Client: How can a small protein grip a site where greasy aromatic rings lie among positively charged arginines and lysines? The target is cytochrome c oxidase assembly factor 6 from Hexacorallia: MPAPTGEERKKCHAARDNYFACLKSNGNEESACAKEKDQYTAVCPAAWVSYFARKRVYDEYKKKLNEEGFLLTEEQPSKSKQ

The starting minibinder has 67 residues: SPESRAIAREALSLGRENLSPAQLRRFTRIVRKAARKGPDMLQKVLDALMEATDIDKMIAELEKMVN

Folding the sequences together gives this model.
Amino acid sequence: MPAPTGEERKKCHAARDNYFACLKSNGNEESACAKEKDQYTAVCPAAWVSYFARKRVYDEYKKKLNEEGFLLTEEQPSKSKQ
Amino acid sequence: SPESRAIAREALSLGRENLSPAQLRRFTRIVRKAARKGPDMLQKVLDALMEATDIDKMIAELEKMVN
């Protein structure tokens, strides 16, 4: 199985960034970004596409957790349910 | 730890799909050493694999980080 070249990896990352930027601008509507998705999946290995999709979701979740903890006065059910 | 094993498994799986045999041998050693340091180091190794554009440079940098 041939390893991707540095140029192939650069093309993949650029296409990924372009697709994710399109999603951000269009409320995560994949149908609005079909061209960008096609370019992204054409140049990135399938396992990488799957990884970046999972990481994007996980990073947003972690970002929300950090923002909530960063705000200091987060309501927490640790004391009681209400 | 179970978290370290899960991250290491994912890193090696993605490495097998995307690295030459020689690169994979070096990367596998990096993963083993990173596992001894903890799940945070393993996650950095996985992120580096997936974000690098120059694989040989990435491997060399990771070797310095874990050795």

Consultant: It has to cover the rings while leaving the charges access to water or polar partners. Every structure and outcome here is computed, judged at the predicted interface rather than measured.

Client: Binder Asn18 hydrogen-bonds to and rests against target Trp48, Leu19 grazes target Ala3, and Ile55 leans on target Arg9. Would p.Asn18Ser, p.Leu19Tyr and p.Ile55Met help or hurt?

Consultant: Neither, really, in the prediction, so the parent sequence stays. Ser18 bonds to target Arg9 instead, while Tyr19 and Met55 keep the old contacts. One polar contact may simply replace another.

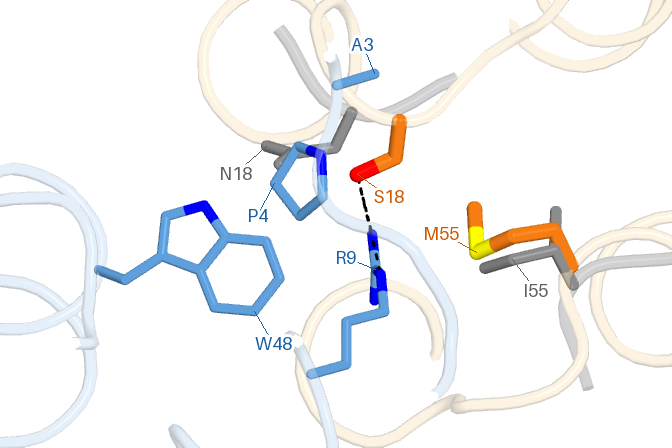
Substitutions p.Asn18Ser and p.Ile55Met near target Arg9 and Trp48, with the old binder laid onto the new pose, old side chains gray, new ones orange and target residues blue. Dashes in these pictures mark polar contacts in a single prediction; only those that persist from model to model count as bonds in the text.

Client: Binder Met50 nestles against target Trp48, Tyr51 and Phe52, its backbone bonding to target His13. Would p.Met50Val, with p.Ile55Trp beside target Arg9, strengthen the grip?

Consultant: No, the predicted grip weakens, and no reliable pose emerges. Valine may be too short to reach the rings, or tryptophan too bulky.

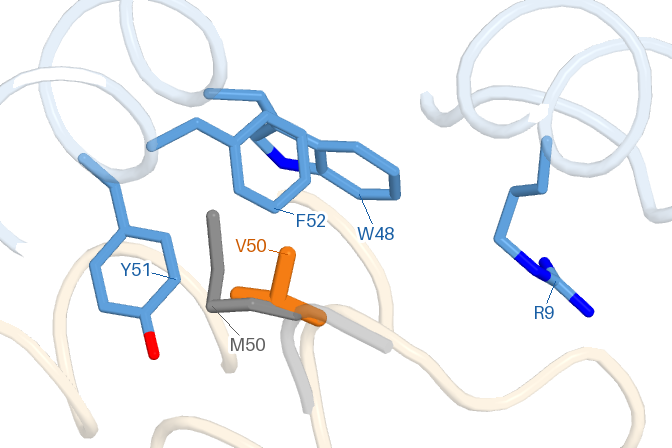
Substitution p.Met50Val near target Trp48, Tyr51 and Phe52.

Client: Binder Leu14 touches target Ala47, and Glu51 forms a salt bridge with target Arg16. Should p.Leu14Arg and p.Glu51Trp raise or lower predicted binding?

Consultant: Lower it, most likely. The pose is uncertain, but removing an acid and adding a base plausibly suits this positive surface poorly.

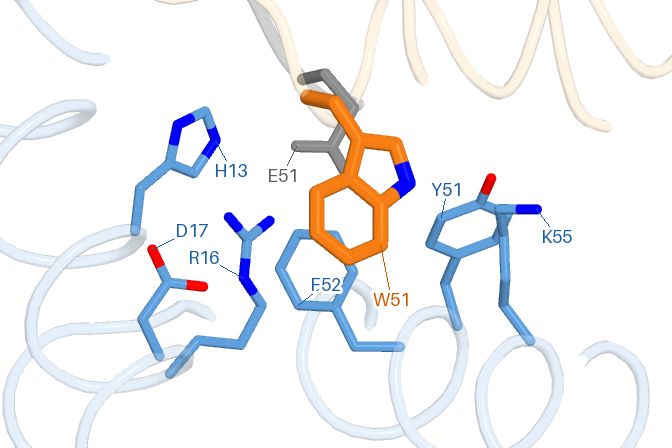
Substitution p.Glu51Trp near target His13, Arg16 and Phe52.

Client: Binder Glu10 pairs with target Arg54, Glu51 with target Arg16, and the Ala52 backbone with target Arg9. Would p.Glu10Gln, p.Glu51Gln and p.Ala52Gln help or hurt?

Consultant: Hurt, by prediction, with no dependable placement. Glutamine resembles glutamate without the charge, so a lost salt bridge may matter, though no substitution is isolated.

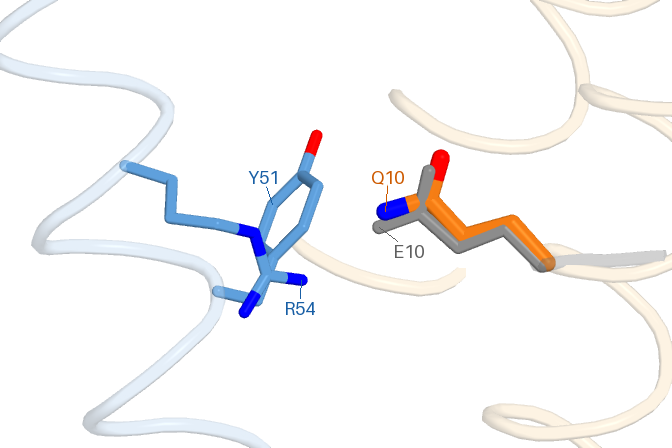
Substitution p.Glu10Gln near target Tyr51 and Arg54, with the variant laid onto the earlier pose.

Client: Would p.Leu14Tyr, p.Asn18Ile and p.Ala52Trp tighten the hold where the old residues meet target Ala47, Trp48 and Arg9, respectively?

Consultant: No, the modelled hold loosens, and the contacts are unresolved. Isoleucine cannot make asparagine's side-chain hydrogen bond, and the new rings may crowd the interface.

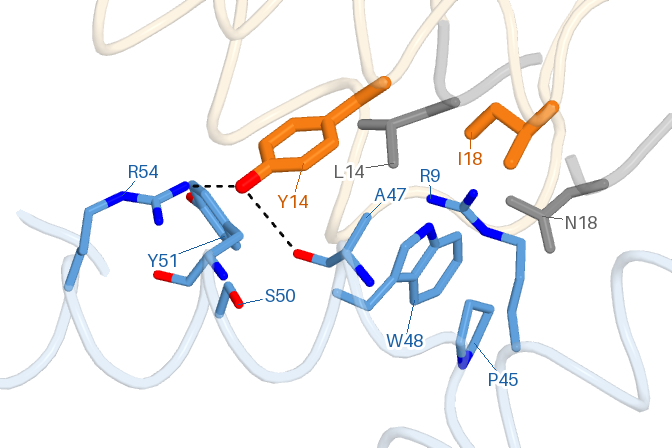
Substitutions p.Leu14Tyr and p.Asn18Ile near target Ala47 and Trp48.

Client: Binder Leu14 contacts target Ala47, which Glu17 skims, and Glu51 pairs with target Arg16. Which way would p.Leu14Met, p.Glu17Lys and p.Glu51Lys move expected binding?

Consultant: Sharply down, most likely, without a trustworthy pose. Two acids become bases, and Lys51 could repel target Arg16.

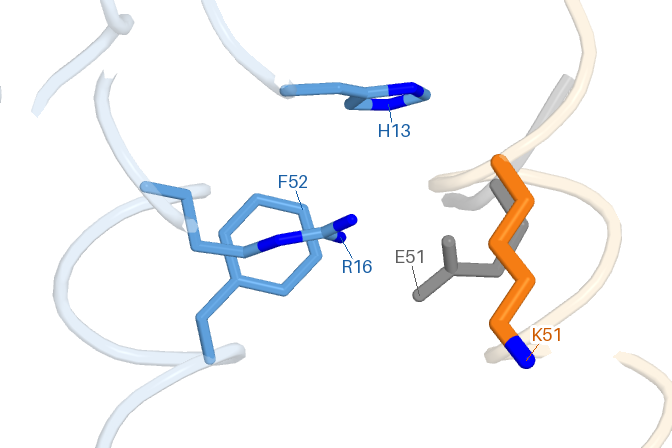
Substitution p.Glu51Lys near target His13, Arg16 and Phe52.

Client: Would p.Glu10Leu, p.Glu51Phe and p.Ala52Arg help or hurt, replacing the partners of target Arg54, Arg16 and Arg9?

Consultant: Hurt badly, the prediction says, leaving the placement unclear. This design also becomes more positive, probably a liability among arginines. The start remains the parent sequence.

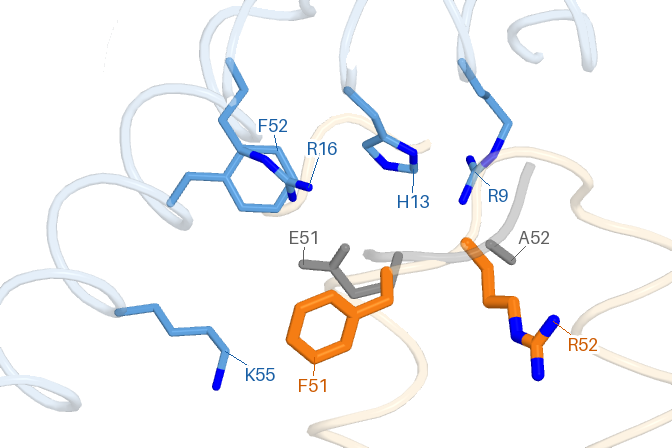
Substitutions p.Glu51Phe and p.Ala52Arg near target Arg9 and Arg16, with the variant laid onto the earlier pose.

Client: Binder Thr53, in a loop, rests on target Lys10, while Leu14 and Asn18, in the first helix, meet target Ala47 and Trp48. Would p.Leu14Gln, p.Asn18Gln and p.Thr53Glu strengthen the grip?

Consultant: Yes, predicted binding strengthens greatly, and this becomes the parent sequence. Gln14 only brushes target Ala47 and Trp48. Gln18 hydrogen-bonds to target Arg9 while lying against target Trp48. Glu53 keeps the contact with target Lys10 and bonds to target His13. Longer polar reach and added negative charge plausibly suit this site, but the credit belongs to the set.

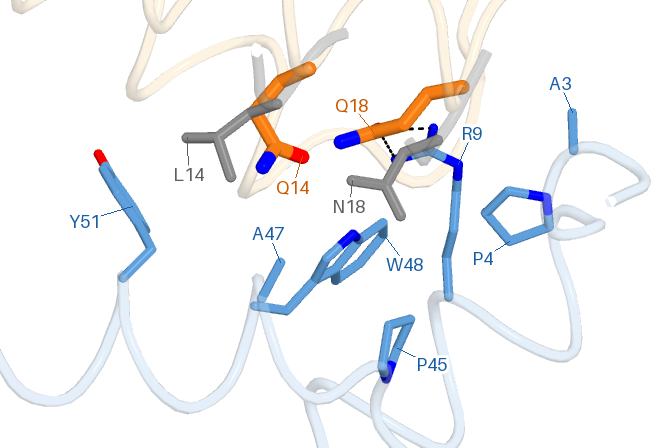
Substitutions p.Asn18Gln and p.Leu14Gln near target Arg9, Ala47 and Trp48.

Client: In the binder's third helix, Leu46 covers target Tyr51, the Leu49 backbone bonds to target Arg9, and Met50 meets the aromatic cluster. Would p.Leu46Glu, p.Leu49Gln and p.Met50Leu help or hurt?

Consultant: Hurt greatly, as modelled, and no convincing pose appears. Polar replacements probably spoil a greasy face, and branched leucine may fit less well than flexible methionine.

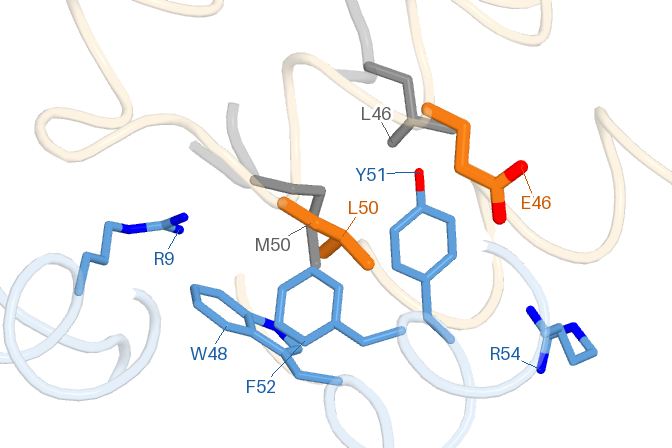
Substitutions p.Met50Leu and p.Leu46Glu near target Trp48, Tyr51 and Phe52.

Client: Binder Ser4 and Glu61 make no lasting target contact. Would p.Ser4Ala and p.Glu61Lys strengthen binding?

Consultant: No, computed binding stays roughly where it was, and neither is kept. Neither new residue engages the target, which may explain why this charge reversal is tolerated.

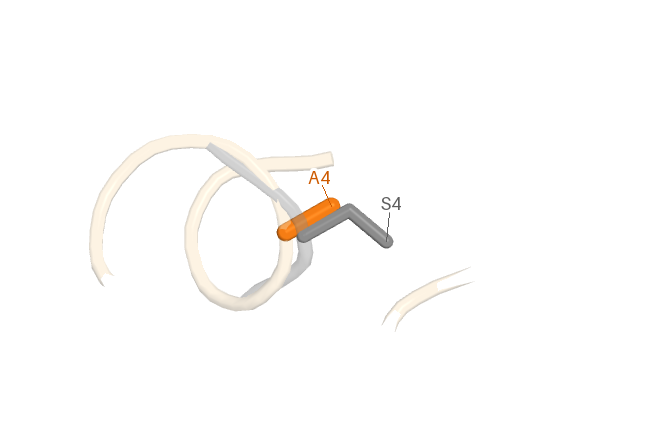
Substitution p.Ser4Ala, with no target residue close enough to draw.

Client: Binder Arg5, Pro39 and Ala48 also lack steady target contacts. Should p.Arg5Glu, p.Pro39Ala and p.Ala48Met raise or lower binding?

Consultant: Neither; predicted binding is about unchanged, so the parent sequence stands. The replacements find no target partner either.

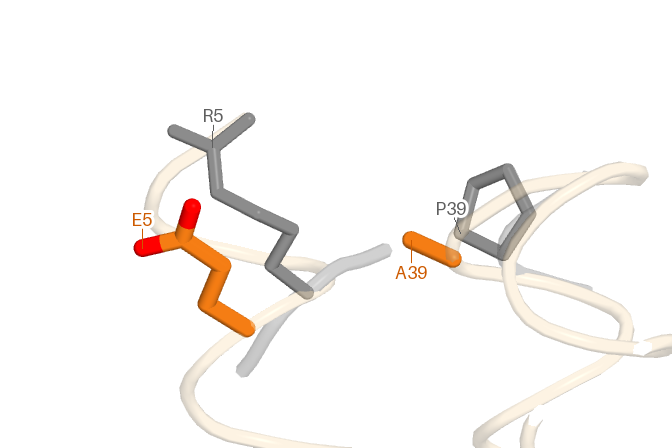
Substitutions p.Arg5Glu and p.Pro39Ala, with no target residue in drawing range.

Client: Would p.Arg5Glu, p.Gly15Ala and p.Met58Leu help or hurt? None of the old residues consistently touches the target.

Consultant: Help, according to the prediction, and all three enter the parent sequence. They still make no steady contact, but binder Gln14 gains a hydrogen bond to the target Ala47 backbone, and the Leu49 backbone loses its bond to target Arg9. The contacts don't clearly explain the gain; alanine might steady the first helix better than glycine.

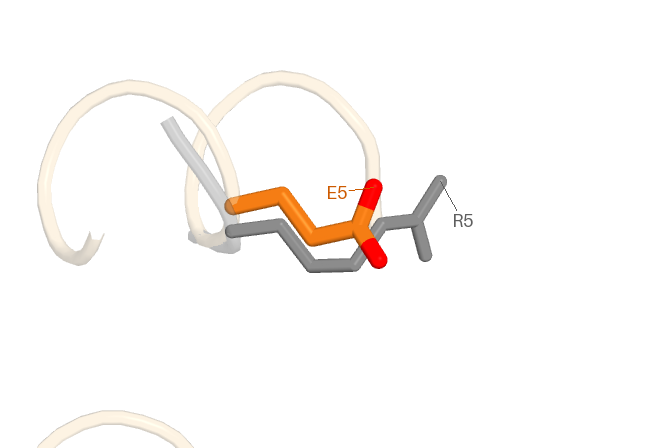
Substitution p.Arg5Glu, with no target residue near enough to show.

Client: Binder Gln18 engages target Arg9 and Trp48, Glu53 engages target Lys10 and His13, and Leu58 has no regular target partner. Would p.Gln18Met, p.Glu53Phe and p.Leu58Val strengthen the grip?

Consultant: No, the predicted grip is far weaker, with no settled pose. Losing the side-chain hydrogen bonds at binder positions 18 and 53 is a plausible cause.

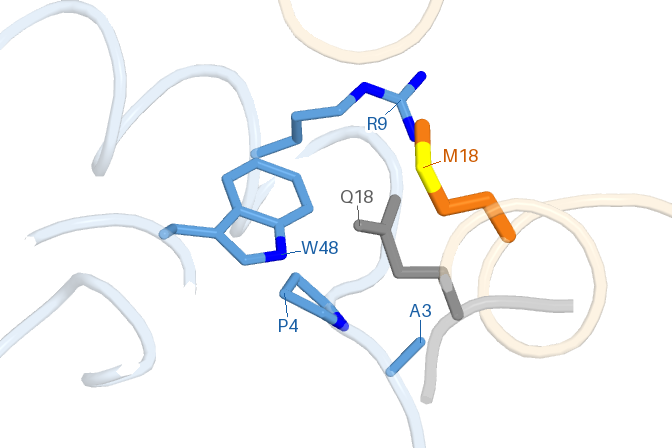
Substitution p.Gln18Met near target Arg9 and Trp48.

Client: Binder Glu10 and Glu51 still pair with target Arg54 and Arg16, and Met50 sits against the rings. Would p.Glu10Tyr, p.Met50Val and p.Glu51Ser raise or lower expected binding?

Consultant: Lower it steeply, most likely. The new contacts are uncertain, but shorter residues at binder positions 50 and 51 could sacrifice both aromatic packing and a salt bridge.

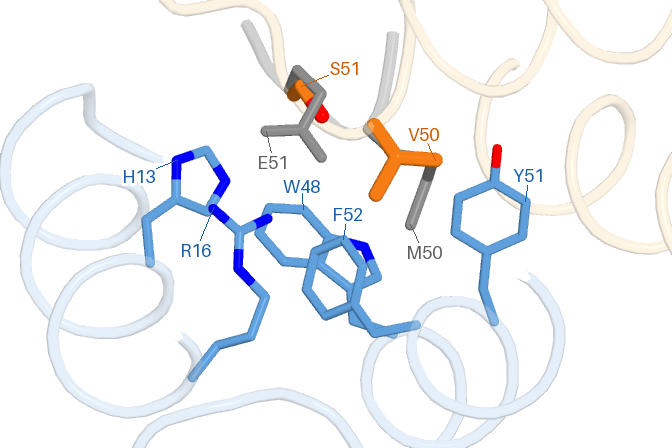
Substitutions p.Met50Val and p.Glu51Ser near target Arg16, Trp48 and Phe52.

Client: Binder Glu10 pairs with target Arg54, Glu17 grazes target Ala3 and Pro4, and Glu53 bonds to target His13. Would p.Glu10Gln, p.Glu17Leu and p.Glu53Phe help or hurt?

Consultant: Hurt severely, in the model. Gln10 merely brushes target Tyr51 and Arg54, and Leu17 skims target Ala47. Phe53 lies against target Arg9, Lys10 and His13 without the hydrogen bond. Packing apparently cannot make up for removing these three acids together.

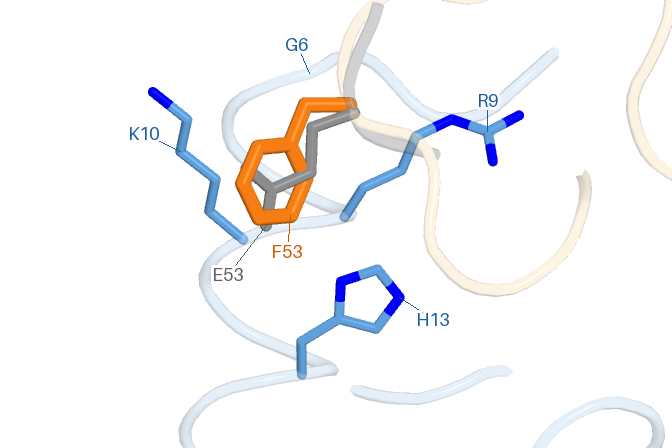
Substitution p.Glu53Phe near target Arg9, Lys10 and His13.

Client: Binder Glu17 skims target Ala3 and Pro4, while Leu49 grazes target Arg9 and Ile55 presses against it. Would p.Glu17Arg, p.Leu49Phe and p.Ile55Asn tighten the hold?

Consultant: No, the computed hold is much weaker. Phe49 rests on target Arg9, both its backbone and Asn55 bond to that arginine, and Gln14 bonds to target Trp48. However, Glu53 loses its bond to target His13, and Arg17 only brushes target Pro4 and Pro45. That loss and the extra positive charge may outweigh the new bonds.

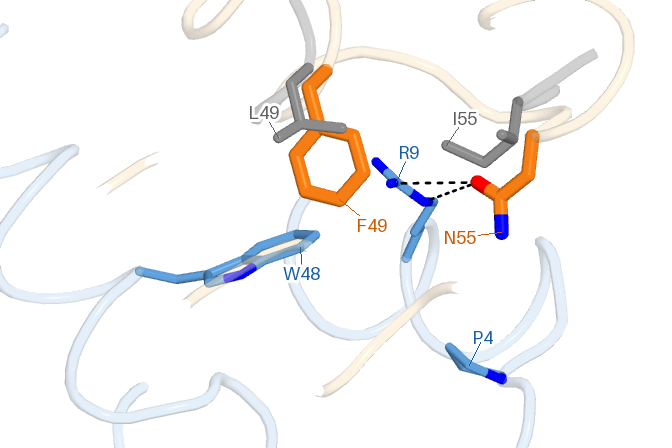
Substitutions p.Ile55Asn and p.Leu49Phe near target Pro4, Arg9 and Trp48.

Client: Binder Glu10 has its salt bridge to target Arg54, and Pro39 has no steady target contact. Should p.Glu10Leu and p.Pro39Ala raise or lower predicted binding?

Consultant: Raise it, most likely, and both are kept. Leu10 gives up the bridge and just grazes target Tyr51. Gln14 switches its hydrogen bond from target Ala47 to target Trp48, and Glu53 adds packing against target Arg9 and His13. The binder may seat itself better, though neither substitution is tested alone.

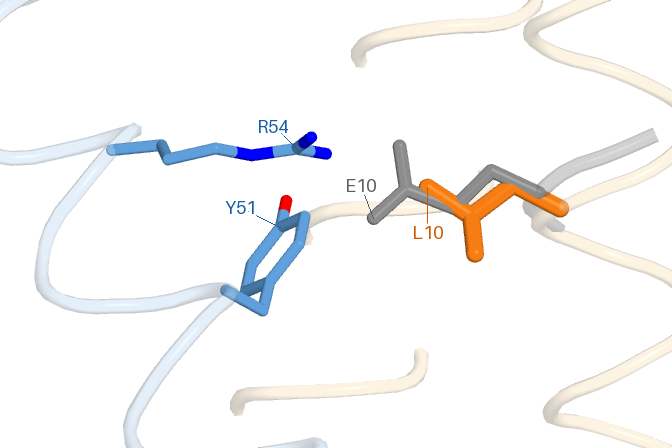
Substitution p.Glu10Leu near target Tyr51 and Arg54.

Client: Which design is best overall?

Consultant: That one, with a confidently modelled interface and far better predicted binding than the start. It carries p.Arg5Glu, p.Glu10Leu, p.Leu14Gln, p.Gly15Ala, p.Asn18Gln, p.Pro39Ala, p.Thr53Glu and p.Met58Leu: SPESEAIARLALSQAREQLSPAQLRRFTRIVRKAARKGADMLQKVLDALMEAEDIDKLIAELEKMVN

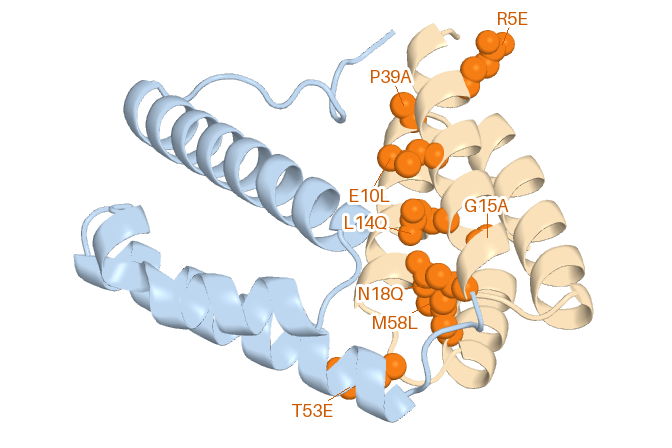
The final complex, with the target pale blue, the binder pale orange and side chains that differ from the start as orange spheres.

Client: What does this target want from a binder?

Consultant: The predictions favor a greasy center with polar and acidic surroundings. Binder Met50 covers target Trp48, Tyr51 and Phe52, while binder Leu46 lies against target Tyr51 and Asp47 hydrogen-bonds to it. Glutamates at binder positions 51 and 53 serve target Arg16 and His13. Glutamines at binder positions 14 and 18 bond to target Trp48 and Arg9, with binder Ile55 flanking that arginine.

They disfavor designs that add positive charge at the interface, replace binder Met50 or Glu51, or put phenylalanine at binder position 53, although those lessons all come from combined substitutions. Not every salt bridge needs preserving: the one from binder Glu10 appears dispensable.